Q: An aspartate sits in a loop of the target, a bacterial fimbrial protein, just ahead of a short helix. The binder is a nanobody, and both chains are numbered sequentially.

Target: SLEAVNFSIGIKECPEGINKVSYLLTPNTEIVDGARSVVALDAASSAKGVGLQLLDESANPVALNKTIVFDGYDKAGGDFNIPLKAAYHQTAAVIEPGTANSSVTVVMSYE

Starting nanobody: EVQLVESGGGLVQAGGSLRLSCVASGIHFLPGDMAWYRQPPGNERDWVATIGDKDNLVADSVKGRFTVSRDNAKNTLYLQMNSLEPEDTATYYCWDNEVQIWGQGTLVTVSS

Modelled complex:
């Protein structure tokens, strides 16, 4: 695996009275190595032999297509971030360099 | 409870073929991503093949030799393995992304 890059899902002005915040990562490309949360690059990408791996703050794979409860939520509401990481993950013995883009849709749930 | 049970492993000579099966029980087999992995002796579990909605993906090391398929009526995922080589020796595991579970594995040994 290559070095992970930090990113976050930002939530602004969450109202009071929400007991639980959850998120769902829905890949827009095919899942390659689902147990490691690795998805394919988009069709316009030219790189070969790599996929995009989605990780939590502790660098553990984040389950795809499965609702995950955000444990860092403050019930008083307000602004908060869901910290995540992304890393390129080797999927073949030989990597061909090139453009390497992918996308994931985030679905939020508030209860 | 959901269980995945692999079968079809065994001892085969190099150049031979095997077909592995993974039967899902405890829920109806749903359209979704399932995969085969393998763990060679003393090594980590490596990705082998994924079956998706439209396209199937296979690792480069088995491309052209292995084919993944499924029969939703039987809740069964298959791995057809042709032109087997000694480096294909491993315990093969089925994985279901929906429930995030593994099967118990089936051993494949390829002798030279």
């Amino acid at each position: 695996s290559l070095e992970a890059v930090n990113f976050s899902i930002g939530i602004k002005e969450c109202p009071e009275g929400i007991n639980k915040v959850s998120y769902l990562l829905t890949p827009n490309t095919e899942i390659v190595d689902g147990a490691r949360s690795v998805v394919a690059l988009d069709a316009a990408s030219s790189a070969k032999g790599v996929g995009l791996q989605l990780l939590d703050e502790s660098a553990n794979p984040v389950a795809l297509n499965k609702t995950i409860v955000f444990d860092g939520y403050d019930k008083a509401g307000g602004d908060f971030n869901i910290p995540l990481k992304a890393a390129y993950h080797q999927t073949a013995a030989v990597i061909e360099p090139g453009t390497a883009n992918s996308s994931v849709t985030v679905v939020m749930s508030y209860e | 409870e959901v269980q995945l049970v692999e079968s079809g492993g065994g001892l085969v000579q190099a150049g031979g073929s095997l077909r592995l099966s993974c039967v899902a029980s405890g829920i109806h087999f749903l359209p979704g991503d399932m995969a085969w992995y393998r763990q060679p002796p003393g090594n980590e579990r490596d990705w082998v093949a994924t079956i998706g909605d439209k396209d199937n993906l296979v690792a480069d090391s088995v491309k052209g030799r292995f084919t993944v398929s499924r029969d939703n009526a039987k809740n069964t995922l298959y791995l057809q393995m042709n032109s087997l080589e000694p480096e294909d020796t491993a315990t093969y595991y089925c994985w279901d992304n929906e429930v995030q579970i593994w099967g118990q594995g089936t051993l494949v040994t390829v002798s030279s």

How do they meet?

A: Every structure and binding effect here is inferred by computation, and none is measured. That aspartate, the target's Asp33, hydrogen-bonds to the nanobody's framework Tyr37. The site spans the target's Glu30 to Asp33 loop, the Gly34 to Arg36 helix and a second loop around Leu64. Each mutant is compared with the working design, the best so far.

Q: Is it true that D33V in the nanobody would leave binding unaffected?

A: No, binding is predicted to drop. The binder's own Asp33, in CDR1, rests against the target's Ile31. Valine might seem a natural partner for isoleucine, but the mutant has no reliable docked structure, so the cause stays unclear.

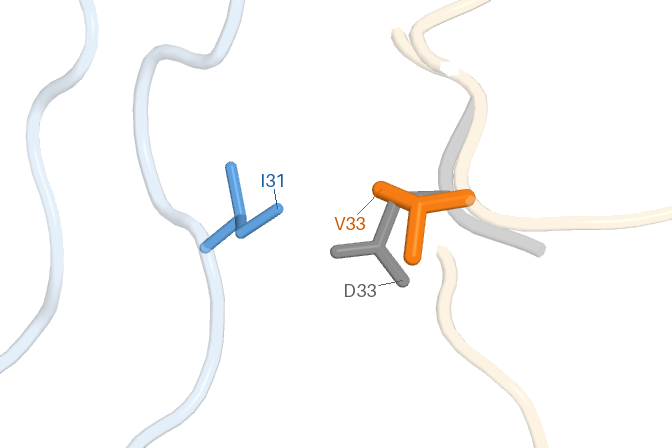
D33V overlaid on the earlier pose beside target Ile31, with the old side chain gray, the new one orange and the target's residues blue. In every panel, a dashed line is a polar contact in that particular model; the description keeps to bonds found in a majority of the models.

Q: Should D53K be avoided?

A: Not necessarily; it is predicted to be neutral. The binder's Asp53, in CDR2, has no stable contact with the target, and lysine only grazes the target's Glu30. Reversing the charge seems to matter little at this fringe position.

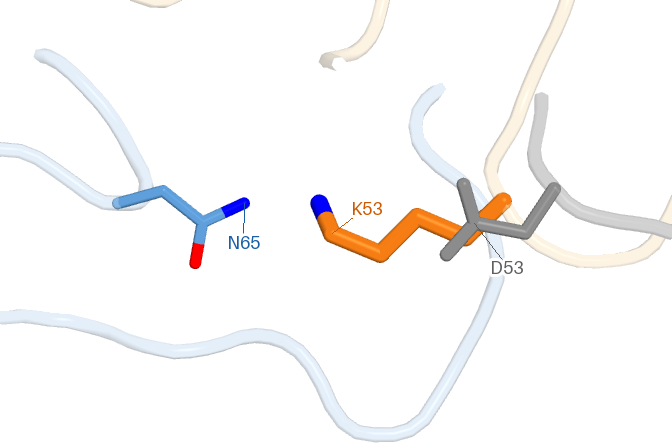
D53K with target Asn65.

Q: Hypothetically, would W95Y make this binder worse or better?

A: Much worse, by prediction. Trp95 in the binder's CDR3 lies against the target's Gly34 and Ala35, and with tyrosine no dependable binding mode emerges. Such small residues leave a shallow surface, which the broad tryptophan ring probably covers better.

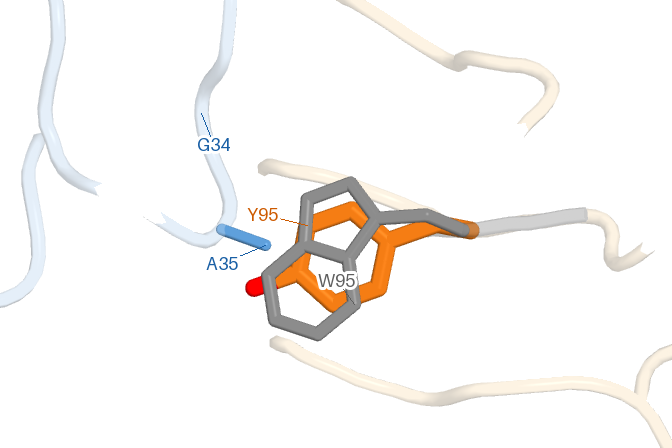
W95Y with target Gly34 and Ala35.

Q: Frankly, is T50L bad news for binding?

A: Yes, predicted binding suffers. The binder's Thr50, in CDR2, hydrogen-bonds to the backbone of the target's Val32. Leucine touches the target's Ile31 but has no hydroxyl, and the binder's Trp47 also loses its bond to Val32. The binder's Asp33 trades Ile31 for a hydrogen bond to the target's Asn65, and its Gln100 leaves the target's Ala63. Nonpolar bulk seems a poor substitute for the backbone bonds.

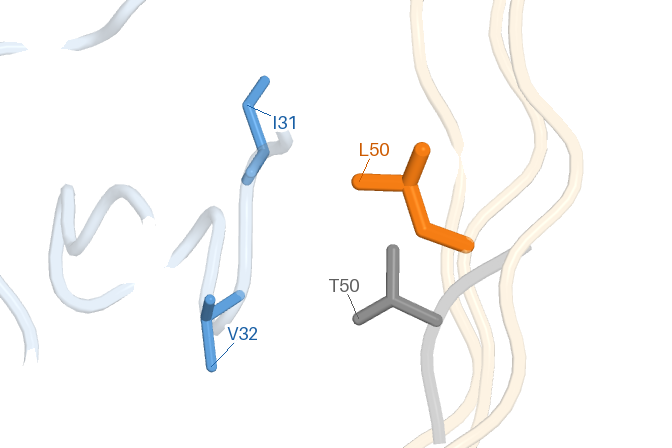
T50L with target Ile31 and Val32.

Q: Consider P31D/D33Y/G52N/D55K. Does it raise, lower or preserve binding?

A: It raises predicted binding, and this becomes the working design. The binder's Tyr33 keeps the contact with the target's Ile31, reaches Gly34, and hydrogen-bonds to the backbone of Val32 and Gly34. The binder's Asn52 now brushes the target's Glu30 and Ile31. Lys55 grazes Glu30 as the aspartate did, but with a complementary charge, while position 31 stays uninvolved. Since the mutations arrive together, none can take the credit alone.

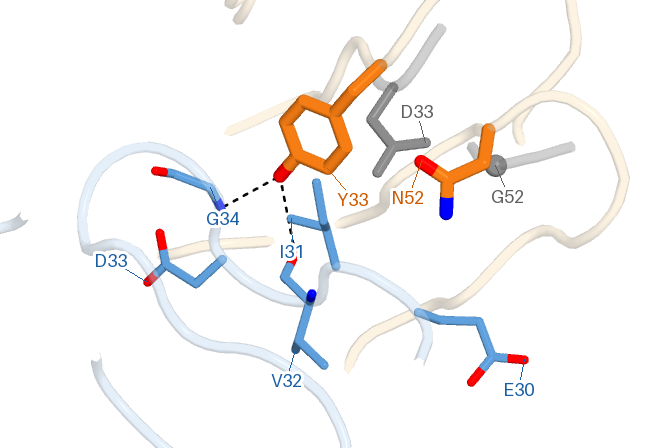
D33Y and G52N with target Glu30 through Gly34.

Q: For T50W/N52R/L57H/W95I, which way does binding move?

A: Steeply downward in the prediction, with no credible complex. The mutant replaces the binder's Thr50 and Leu57 at the target's Val32, Asn52 near Glu30 and Ile31, and Trp95 on Ala35. Crowding the loop while uncovering the helix could explain it, but the effects cannot be separated.

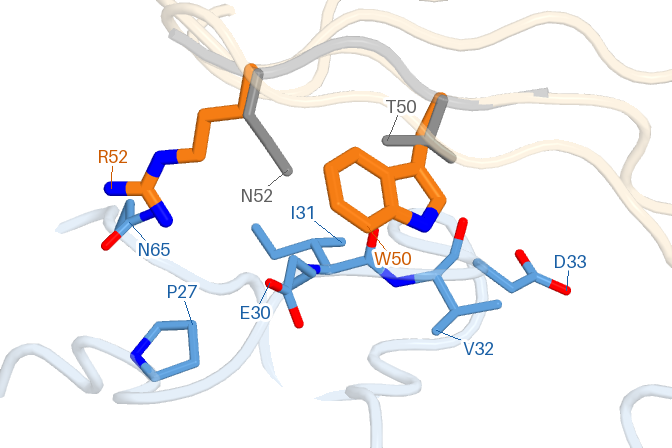
T50W and N52R overlaid on the earlier pose, with target Pro27, Glu30 through Asp33, and Asn65.

Q: Is it true that L57I would leave binding unaffected?

A: Yes, predicted binding is essentially unchanged, and the working design keeps leucine. Both side chains sit against the target's Val32 from CDR2, and they are alike in size and hydrophobicity. The binder's Tyr33 gives up its backbone hydrogen bonds and Gly34 contact and touches the target's Asn65, at no apparent net cost.

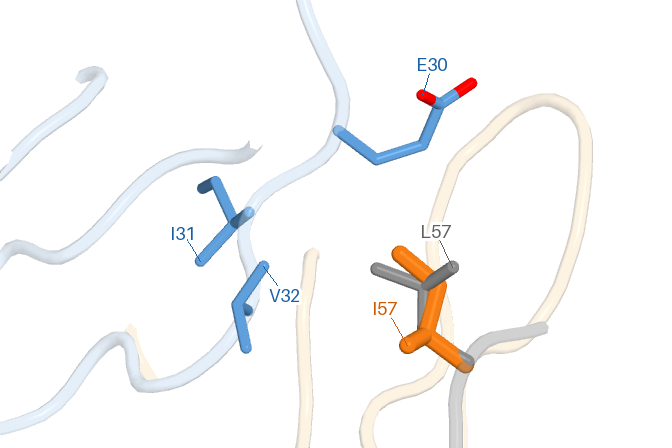
L57I with target Glu30, Ile31 and Val32.

Q: Should L57E be avoided?

A: Yes, binding is expected to fall sharply, and the mutant finds no convincing placement. Glutamate replaces a nonpolar partner for the target's Val32 with a negative charge near the target's Glu30. Both changes are plausibly costly.

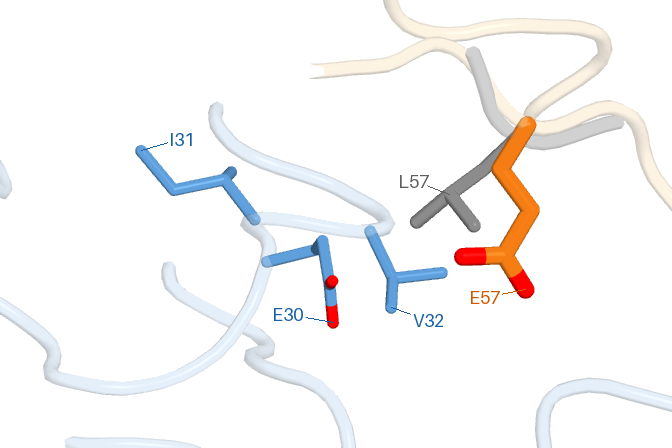
L57E overlaid on the earlier pose, with target Glu30, Ile31 and Val32.

Q: Would L57Y make the binder worse or better?

A: Far worse in the model, with no trustworthy arrangement of the complex. Tyrosine offers nonpolar surface, but its long, flat ring may fit the target's Val32 less well than a compact aliphatic side chain.

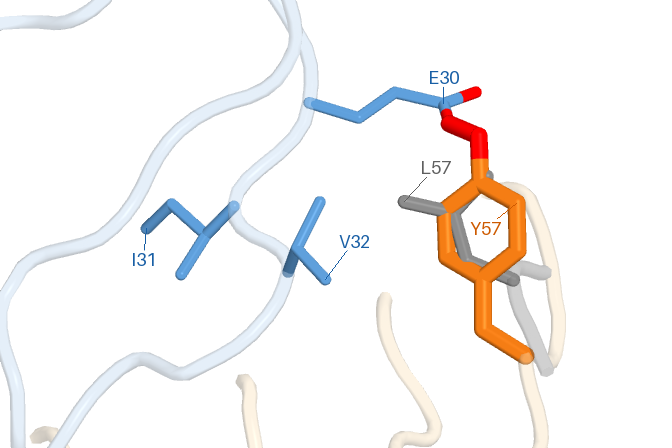
L57Y with target Glu30, Ile31 and Val32.

Q: Is D53P bad news for binding?

A: No, good news: predicted binding rises, and the proline joins the working design. Neither residue holds a contact with the target, and the binder's Tyr33 even loses its backbone hydrogen bonds and its contact with the target's Gly34. The contacts therefore don't explain the gain. Since lysine here is neutral, proline may help by stiffening CDR2 rather than by removing the acid.

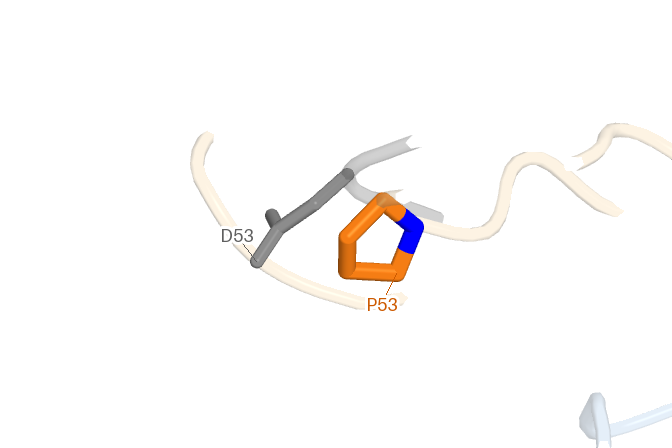
D53P, with no target residue near enough to draw.

Q: Consider N52Y. Does it raise, lower or preserve binding?

A: It lowers predicted binding greatly. In the working design, Asn52 now leans on the target's Glu30 and hydrogen-bonds to the backbone of Ile31. Tyrosine keeps both interactions and adds packing on Ile31, while the binder's Lys55 gains a salt bridge to Glu30. These contacts don't account for the loss, though the larger ring may be hard to accommodate.

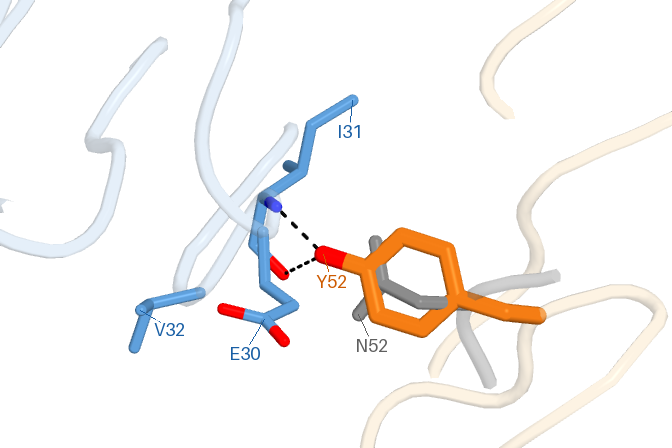
N52Y with target Glu30, Ile31 and Val32.

Q: For N52T, what is the direction of any change?

A: Downward: computed binding deteriorates badly. Threonine hydrogen-bonds to the target's Glu30 but loses the bond to the Ile31 backbone, and the binder's Leu57 comes off Glu30. With tyrosine also faring poorly, the position seems to want asparagine's particular size and amide geometry.

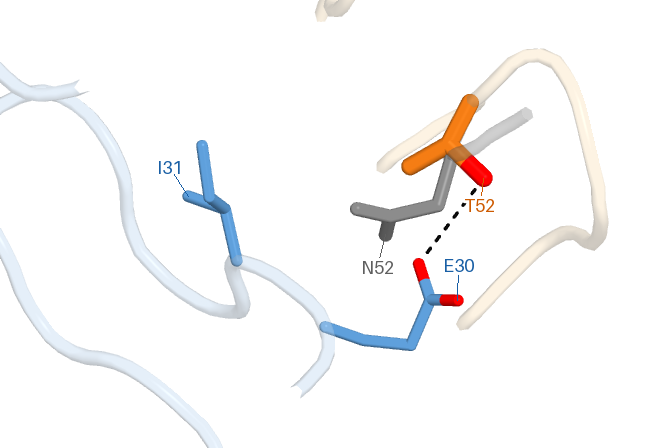
N52T with target Glu30 and Ile31.

Q: Is it true that L57D would leave binding unaffected?

A: No, a large drop is predicted. The binder's Leu57 covers the target's Glu30 and Val32, whereas aspartate keeps hold of neither, and the binder's Lys55 slips off Glu30 too. As with glutamate, an acid appears ill suited to a valine flanked by negative charge.

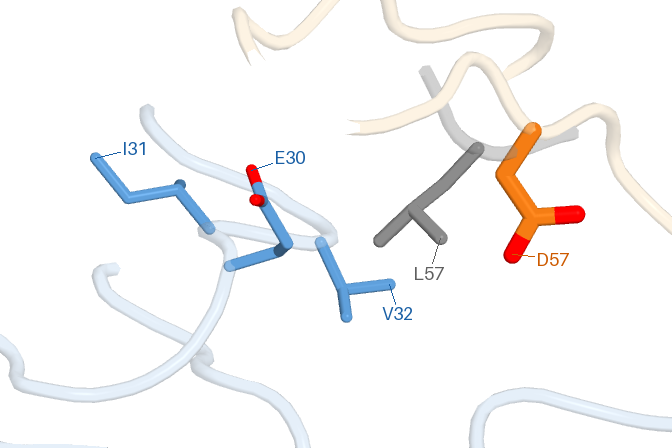
L57D with target Glu30, Ile31 and Val32.

Q: Should V99G be avoided?

A: No, it boosts predicted binding and enters the working design. Position 99 in CDR3 has no lasting target contact with either residue, but the binder's Tyr33 gains one with the target's Asn65. Glycine's freer backbone may let CDR3 settle against that loop, though the effect is indirect and uncertain.

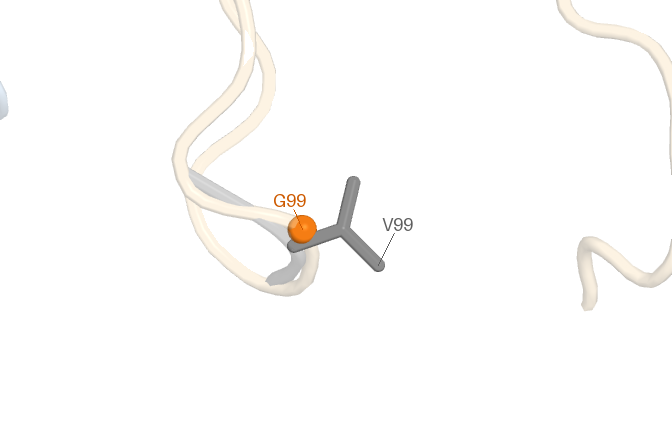
V99G, with no target residue near enough to draw.

Q: Hypothetically, would T50Q/N52P/L57I/N97D make the binder worse or better?

A: Much worse, as modelled, and no clear binding mode remains. The binder's Thr50, Asn52 and Asn97 hydrogen-bond to the target's backbone at Val32, Ile31 and Leu64, respectively, and all are replaced. L57I alone is neutral in an earlier design, so suspicion falls on the other mutations without singling one out.

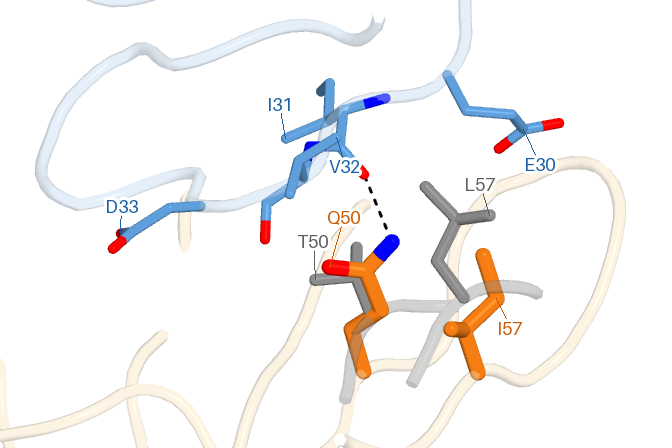
T50Q and L57I with target Glu30 through Asp33.

Q: Is W95V bad news for binding?

A: Yes, predicted binding suffers heavily, and the mutant lacks a reliable docked structure. Valine is hydrophobic but probably too small to cover the target's Gly34 and Ala35. Together with the tyrosine result, this suggests that the full tryptophan ring matters.

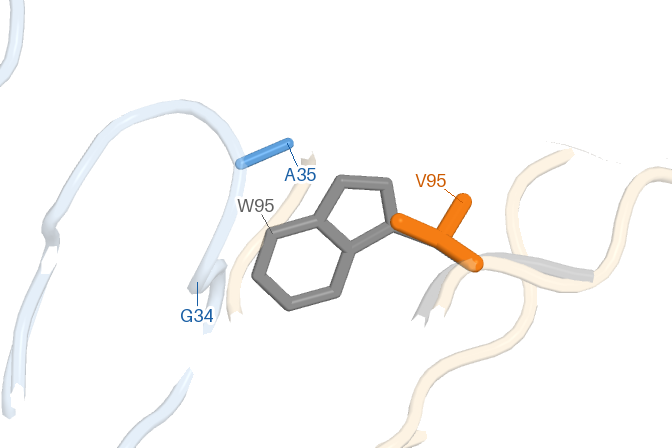
W95V overlaid on the earlier pose, with target Gly34 and Ala35.

Q: Consider H28T/L57Y/N97Q/E98D. Does it raise, lower or preserve binding?

A: It lowers predicted binding by a wide margin. The binder's Glu98 makes a salt bridge and a backbone hydrogen bond with the target's Lys66, while the shorter aspartate only skims Asn65. Gln97 keeps the bond to the target's Leu64 and adds Ile31 and Gly34, Tyr57 extends to the target's Ala40, and position 28 stays uninvolved. Meanwhile the binder's Thr50 and Asn52 stop packing on Ile31, and Tyr33 leaves Asn65. The lost salt bridge and L57Y, already unfavorable alone, are both plausible causes.

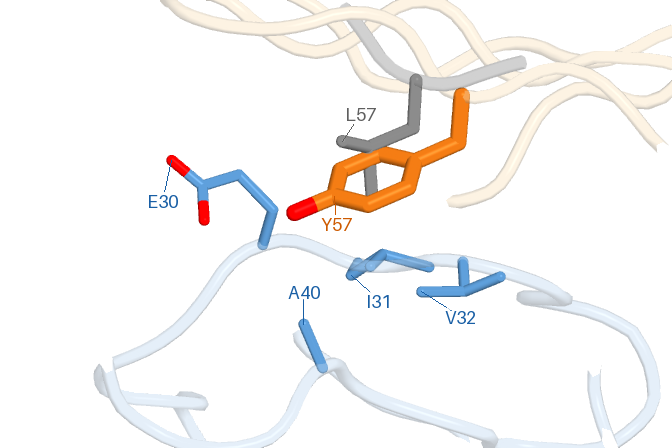
L57Y with target Glu30, Ile31, Val32 and Ala40.

Q: For G32N/K54G/K55N/L57Y, which way does binding move?

A: Far downward, according to the prediction. The binder's Gly54 and Asn55 form new hydrogen bonds to the target's Glu30, Asn32 stays out of contact, and Tyr57 touches Glu30 and Val32 as leucine does. The contacts don't explain the drop. Losing lysines near an acid may contribute, and every mutant carrying Tyr57 so far fares much worse.

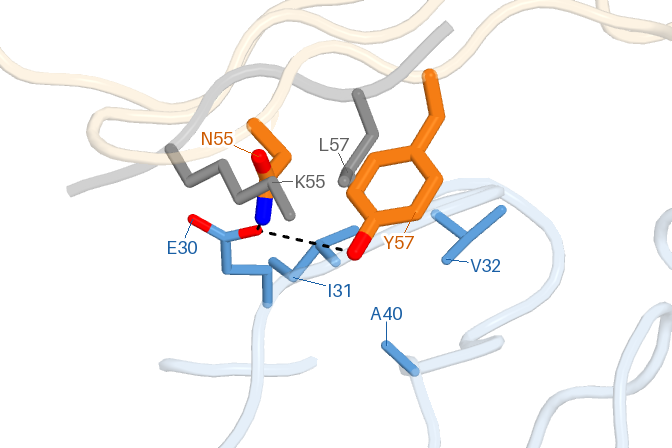
L57Y and K55N with target Glu30, Ile31, Val32 and Ala40.

Q: Which design comes out best overall?

A: The one carrying P31D/D33Y/G52N/D53P/D55K/V99G. It is predicted to bind far better than the starting nanobody, with a confidently modelled interface.

Final nanobody: EVQLVESGGGLVQAGGSLRLSCVASGIHFLDGYMAWYRQPPGNERDWVATINPKKNLVADSVKGRFTVSRDNAKNTLYLQMNSLEPEDTATYYCWDNEGQIWGQGTLVTVSS

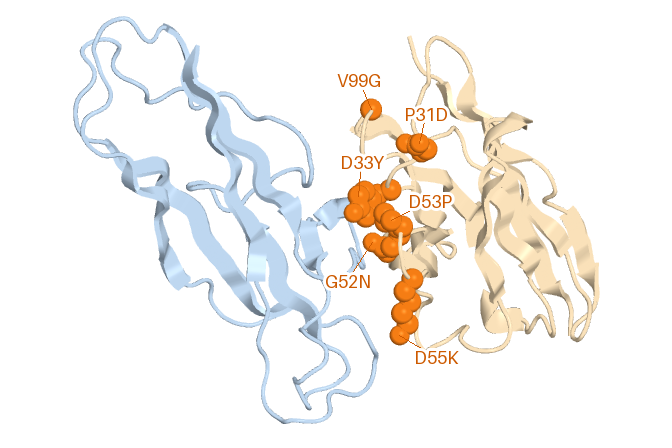
The final complex, with the target pale blue, the binder pale orange and the side chains that differ from the start as orange spheres.

Q: What does this target want from a binder?

A: The predictions favor polar groups placed on its exposed backbone, with well-fitted nonpolar cover alongside. On the first loop, that means the binder's Thr50 bonding to the target's Val32, Asn52 bonding to Ile31, and leucine or isoleucine at 57 against Val32. Tyr33 on the target's Ile31 and Asn65, and Lys55 by Glu30, belong to the best design, though neither is tested alone.

The target's Gly34 and Ala35 favor the broad ring of Trp95. On the second loop, the binder's Asn97 bonds to the Leu64 backbone, Glu98 pairs with Lys66, and Gln100 lies on Ala63 and Lys66. The framework is never varied, but it holds much of the site: Tyr37 and Trp47 around the target's Val32 to Ala35, Arg45 at Arg36, Trp102 on Ala35 and Asp60 on Ala92. Away from direct contact, Pro53 and Gly99 are favored, perhaps for loop shape.

The predictions argue against acids or tyrosine at binder position 57, smaller residues at 95, tyrosine or threonine at 52, leucine at 50 and valine at 33. Extra contacts alone are no assurance of better predicted binding.